# Nanobody substitutions against ribosomal protein uL23

The target is large ribosomal subunit protein uL23 from Rhodopirellula baltica.

Target sequence: MSAIQPPKPVERKIELEPHQILLKPLVTEKGVHRATRNNQYAFQIHRDATKLDVKKAVEHLFDVKVLKVRTQTRKGKARRFKYKIGRTSDWKKAIVSLHEDHRIDFF

Starting nanobody, numbered sequentially along the chain: QVQLQESGGGLVQPGGSLRLSCAASGFTFSDNDMYWVRQAPEKGLEWVSTIEEDGSDKYYKDSVKGRFTVSRDNAKNTLYLQMNSLKPEDAAQYYCATWLRLHYKMRTYRGQGTQVTVSS

This is the structural model for those sequences.
Amino acid sequence: MSAIQPPKPVERKIELEPHQILLKPLVTEKGVHRATRNNQYAFQIHRDATKLDVKKAVEHLFDVKVLKVRTQTRKGKARRFKYKIGRTSDWKKAIVSLHEDHRIDFF
Amino acid sequence: QVQLQESGGGLVQPGGSLRLSCAASGFTFSDNDMYWVRQAPEKGLEWVSTIEEDGSDKYYKDSVKGRFTVSRDNAKNTLYLQMNSLKPEDAAQYYCATWLRLHYKMRTYRGQGTQVTVSS
Repeated sequence: MSAIQPPKPVERKIELEPHQILLKPLVTEKGVHRATRNNQYAFQIHRDATKLDVKKAVEHLFDVKVLKVRTQTRKGKARRFKYKIGRTSDWKKAIVSLHEDHRIDFF
Repeated sequence: QVQLQESGGGLVQPGGSLRLSCAASGFTFSDNDMYWVRQAPEKGLEWVSTIEEDGSDKYYKDSVKGRFTVSRDNAKNTLYLQMNSLKPEDAAQYYCATWLRLHYKMRTYRGQGTQVTVSS
């Protein structure tokens, strides 16, 4: 009997897990207003995350349907670190629009 | 098991002060942003304040800016809300809350709340 060869694995780059992509919701006055009025949700996301990464992560983590993702890179803040001025790291923000039948409860 | 327990509410006169506390357990407090929300009778939940995990940035609803101060002590796993110059419109059940990642999902967790009553 000939040996059965396993299926040829598809070569894939290592993908970020949903928890590595979607870092935290941005719960601020503007963020809450967006959620309440427009069913749009702001998150801090991994610097290397793509719009598709974010869509998949939000759909997985919250069990919702995502219609649109917008992303922005935001500059780090100027901070005094002991004897010198420095900056916090730049970070990435996503604004995620959900299907009208789906929502994320903030509280 | 995640637990959030608010305390420090009570009855005060207009212009008075209260300090709310929220004891947290069952998660890594210092890794998570914390929020204060409130609910007045016959009203929905209303966001009040947010503090980032290390206390570096704080955010307030416009109507409480300058009167309320959020803070945290990560060594004690405790969130605070100092409320000064209280008004009748501030009367509500106050809750602390957080978003957590557990078992591949994100969801909000909220305590049972503490009542703040403002009356003359």

Every structure and effect on binding here is computed rather than measured.

## CDR2 and CDR3 contacts

How would affinity compare if the starting binder differed only by Y to Q at position 59?

Prediction: Roughly unchanged, so the start remains the best design so far. Glutamine rests against target T28 as the tyrosine does, suggesting that this CDR2 contact needs no aromatic ring.

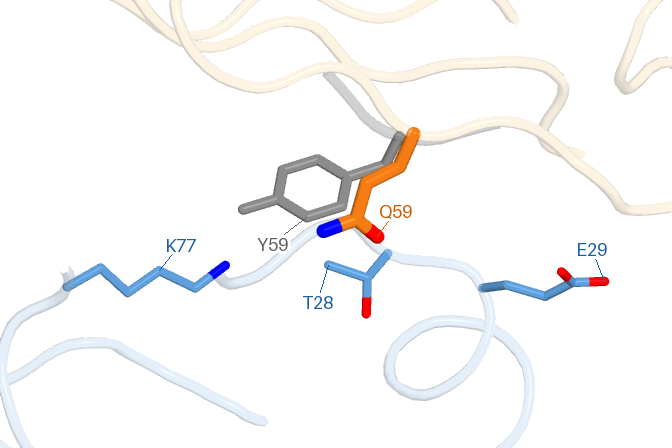
Y to Q at position 59, with the old side chain gray, the new one orange, and target T28, E29 and K77 blue. The close-ups each come from a single predicted structure, whose polar contacts are dashed; the discussion ignores those that don't recur across predictions.

Is T to V at position 50, with Y to W at position 104, enhancing, neutral or detrimental?

Prediction: Strongly detrimental. In CDR2, T50 hydrogen-bonds to the backbone of target V27. Valine is similar in size but has no hydroxyl and loses that bond. Salt bridges to target K24 and D63 also disappear. Either ring at CDR3 position 104 only grazes the target, so position 50 is the likelier cause, though it is not isolated.

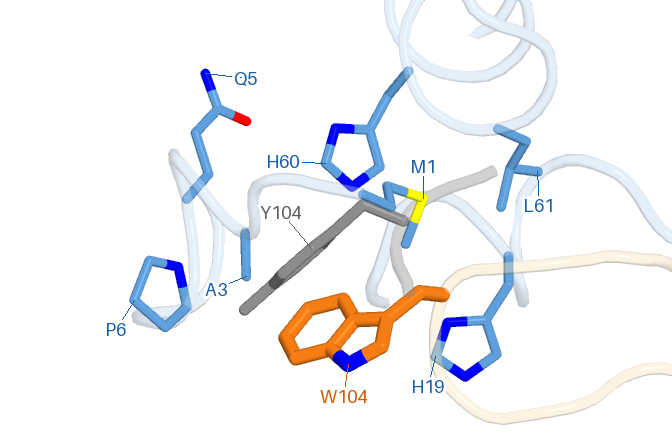
Y to W at position 104, with target residues including H19, H60 and L61.

Does W to E at position 99, with Y to N at position 104, leave binding intact?

Prediction: No, it impairs binding severely. In CDR3, W99 lies against target P25, F62, I104, D105 and F106. A charge would plausibly be costly on this largely hydrophobic patch, but the mutant cannot be placed reliably, so its contacts are unknown.

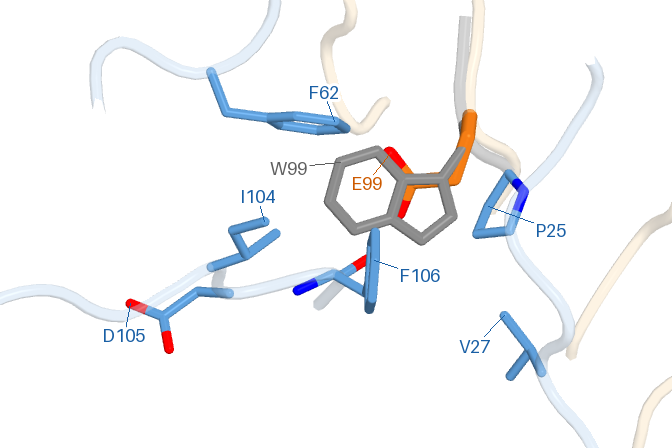
W to E at position 99, with target P25, F62, I104 and F106.

What is the expected outcome of D to I at position 57 with R to H at position 101?

Prediction: Likely improved binding, and this mutant becomes the best design so far. In CDR2, D57 forms salt bridges with target K77 and R79, whereas I57 packs against K77. Its neighbours take up the polar work: binder D54 and S56 engage target R79, and binder Y59 hydrogen-bonds to target K77. In CDR3, histidine keeps arginine's contact with target H19 and its bond to the backbone of target L22. Neither substitution can be credited alone.

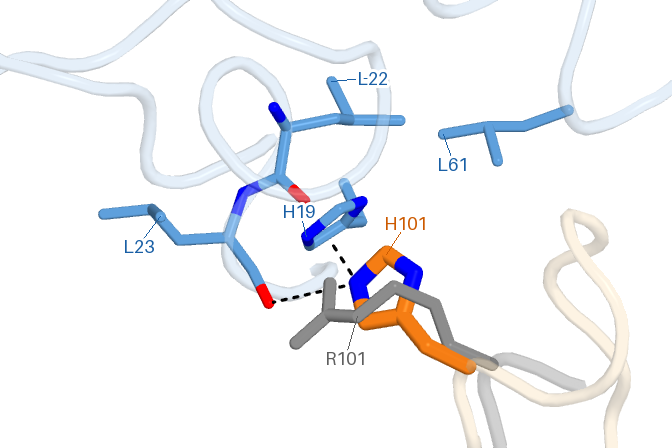
R to H at position 101, with target H19, L22, L23 and L61.

Does Y to R at position 59, with Y to V at position 104, compromise binding?

Prediction: Yes, binding is compromised. Binder R59 still meets target T28, but replaces the hydrogen bond to target K77 with a nearby positive charge. Repulsion is a reasonable explanation, since binder position 104 makes only slight contact before and after.

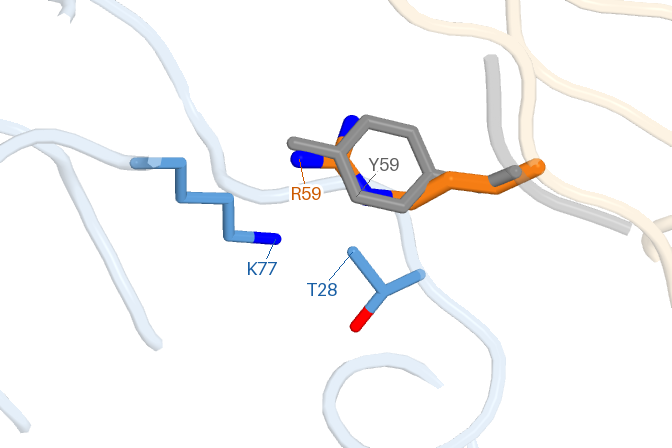
Y to R at position 59, with target T28 and K77.

## The target's C-terminal end and R79 loop

Is a mutant with L to T at position 102 and T to S at position 108 likely to gain or lose affinity?

Prediction: Likely to gain, and both CDR3 substitutions are carried forward. Binder T108 leans on target F107, while the smaller serine hydrogen-bonds to the backbone of target F106. Binder position 102 has no lasting contact either way, but an indirect contribution remains possible.

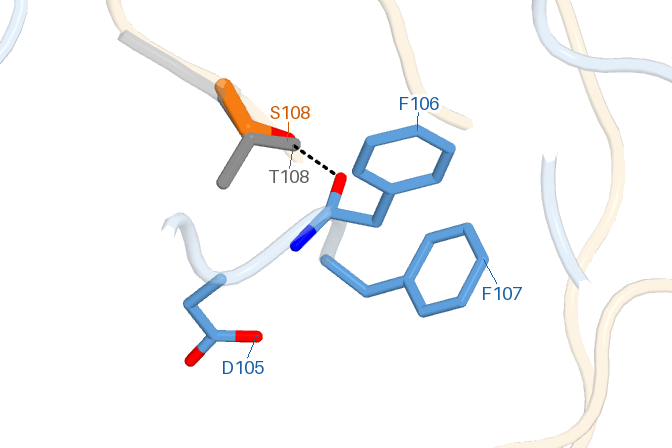
T to S at position 108, with target D105, F106 and F107.

How would affinity compare with the best design so far after Y to W at position 35 and K to E at position 105?

Prediction: Lower affinity. In CDR1, both rings at position 35 touch target V27 and F107. In CDR3, K105 bonds to the backbone of target H60, lies against L61 and pairs with D63. Glutamate loses all of this, as might be expected near another acid. Binder W99 also loses contacts, so either substitution could contribute.

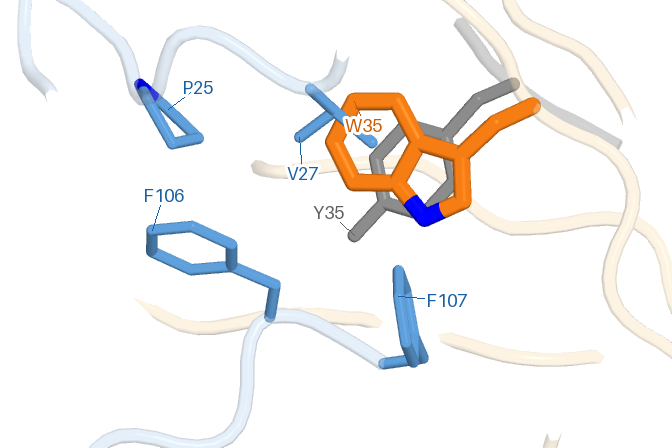
Y to W at position 35, with target P25, V27, F106 and F107.

How would you classify S to F at position 56 with Y to A at position 59: enhancing, neutral or detrimental?

Prediction: Detrimental. Binder F56 trades a hydrogen bond to target R79 for packing, and binder A59 appears too short to reach target T28 or K77. Either loss could weaken the hold of CDR2.

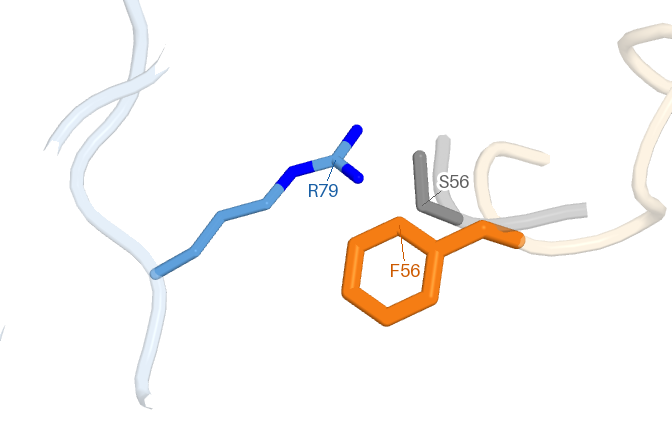
S to F at position 56, with target R79.

## The target surface around P25 and V27

Does binding survive W to R at position 99 with H to Q at position 101?

Prediction: It is greatly impaired. Binder R99 still reaches target P25, F62 and F106, though no longer I104, and binder Q101 retains contact with target H19 and L22. With so much preserved, contacts explain little, but a charge on the hydrophobic patch may be unfavorable.

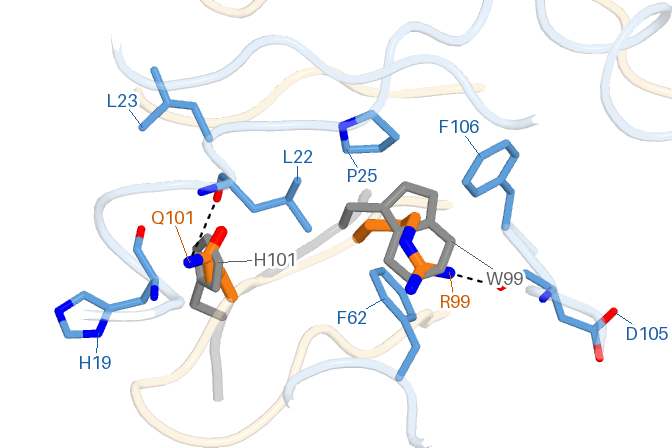
W to R at position 99 and H to Q at position 101, with target H19, L22, P25, F62 and F106.

What should we expect from W to M at position 99 alone?

Prediction: Likely improved binding, making this the best design so far. Methionine keeps the packing against target P25, F62 and F106, while giving up target I104, D105 and the backbone bond to F106. A flexible nonpolar chain may fit this patch more comfortably than a bulky ring, even though it touches less.

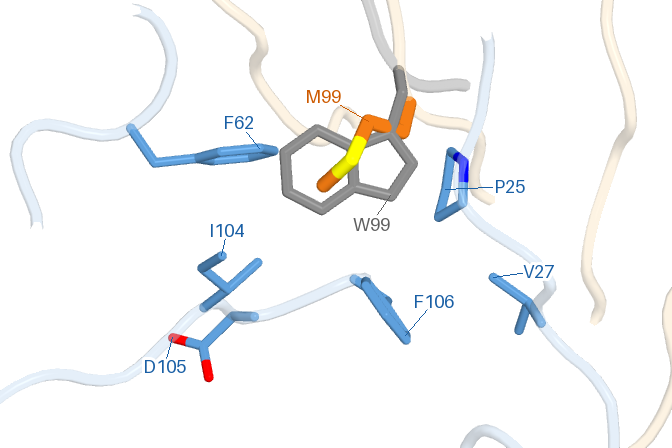
W to M at position 99, with target P25, F62, I104 and F106.

Is binding compromised by T to M at position 50 with D to Y at position 54?

Prediction: Yes, severely. Binder M50 merely brushes target V27, and the backbone hydrogen bond is gone. As in the valine mutant, binder E52 also loses its salt bridge to target K24. Binder position 54 now has no stable contact with either side chain, which again points toward the threonine hydroxyl.

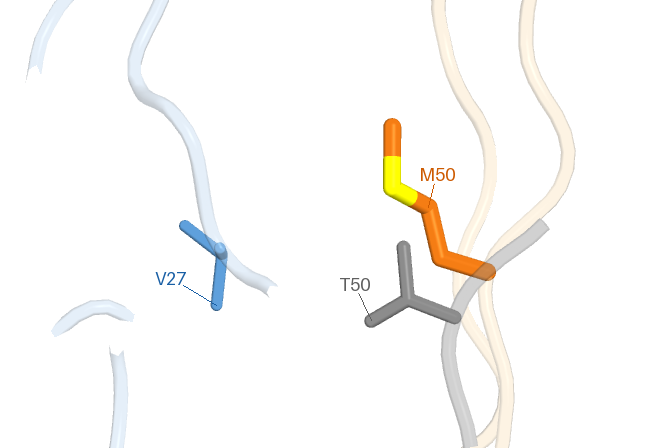
T to M at position 50, with target V27.

## CDR3 and the neighbouring loops

Would D to K at position 54 with Y to A at position 104 gain or lose affinity?

Prediction: Likely neither, and the substitutions are not kept. Binder position 54 stays free of lasting contact despite the charge reversal. Binder position 104 bonds to target H60 through its own backbone, which alanine can do too.

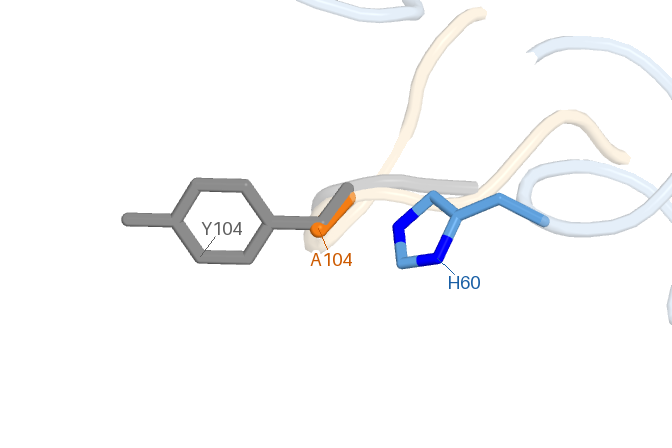
Y to A at position 104, with target H60.

How would a version with M to W at position 99 and H to Q at position 101 compare?

Prediction: Much lower affinity. Tryptophan regains target I104 and D105, but undoes a favorable substitution. Glutamine stays against target H19 and this time lacks the bond to target L22, while binder Y104 loses its bond to target H60. The size of the drop suggests that replacing histidine adds a cost.

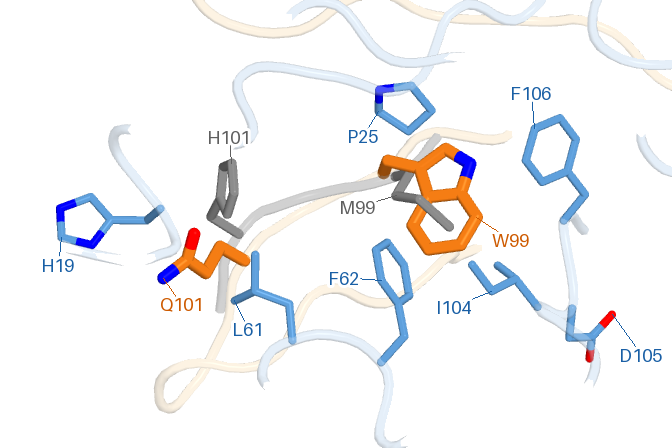
M to W at position 99 and H to Q at position 101, with target H19, P25, F62 and F106.

Is Y to H at position 35, with M to L at position 106, enhancing, neutral or detrimental?

Prediction: Strongly detrimental. Binder H35 keeps target V27 and adds F107. In CDR3, L106 keeps the backbone bond to target L61 and the packing against F62, but loses target K24. Branched leucine or the more polar histidine may fit poorly, though these modest contact changes do not account for so large a loss.

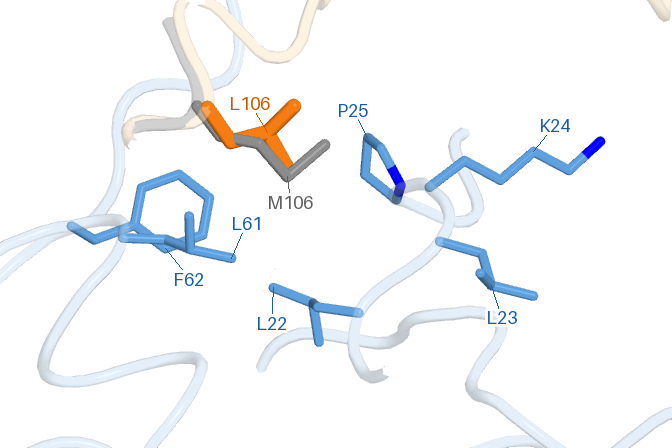
M to L at position 106, with target K24, L61 and F62.

Does S to G at position 30 leave binding intact?

Prediction: Yes, essentially untouched, and the best design so far stands. This CDR1 position makes no lasting contact with or without its side chain.

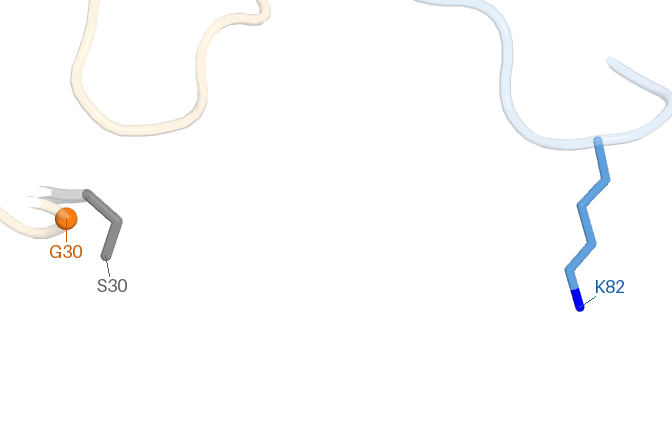
S to G at position 30, with target K82.

What is the expected outcome of M to T at position 99?

Prediction: Likely comparable binding, so methionine stays. Threonine keeps target P25 and loses packing against F62 and F106, but hydrogen-bonds to the backbone of F106. That bond, with new contacts from binder Y35, Y59 and S108, may offset the loss.

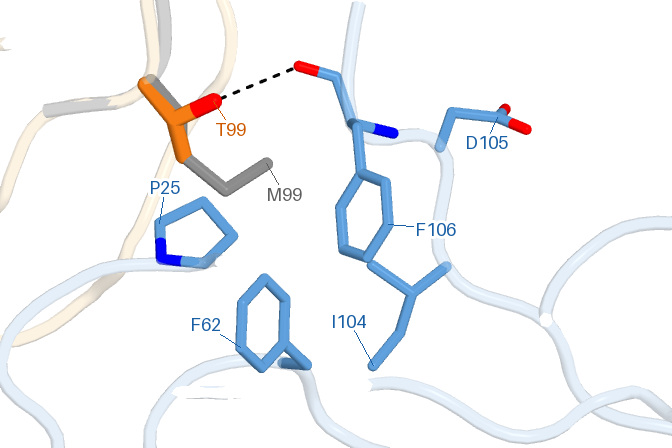
M to T at position 99, with target P25, F62 and F106.

## The whole interface

The best design overall carries D to I at position 57, W to M at position 99, R to H at position 101, L to T at position 102 and T to S at position 108. It is predicted to bind far better than the start, with a confidently modelled interface.

Final sequence: QVQLQESGGGLVQPGGSLRLSCAASGFTFSDNDMYWVRQAPEKGLEWVSTIEEDGSIKYYKDSVKGRFTVSRDNAKNTLYLQMNSLKPEDAAQYYCATMLHTHYKMRSYRGQGTQVTVSS

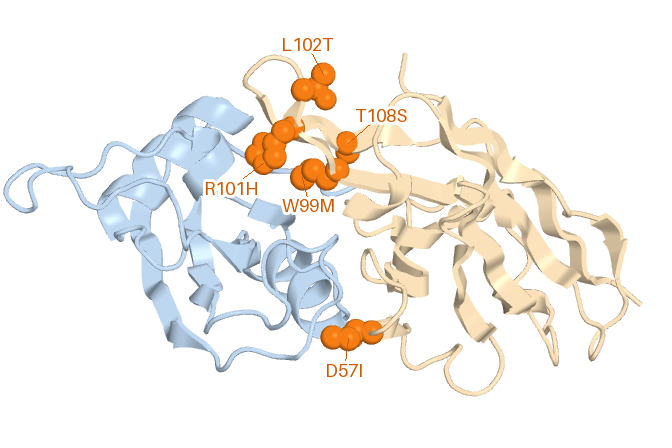
The final complex, with the target pale blue, the binder pale orange and the substituted side chains as orange spheres.

The predictions favor an uncharged side chain at binder position 99 against target P25, F62 and F106, with methionine ahead of tryptophan and threonine about level with methionine. They also favor T50 for its bond to target V27, H101 beside target H19, K105 near target D63, and a side chain at position 59 that reaches target T28. Binder Y35 and M106 are best retained, as are I57, T102 and S108, although most of these preferences rest on paired substitutions.

Binder V37, L45 and W47 cover target F107, and binder D33, E52 and E53 pair with target K24, but none of these is varied. Binder positions 30, 54 and 104 appear tolerant. The predictions argue against a charge at position 99, losing the hydroxyl at 50, an acid at 105, and arginine or alanine at 59.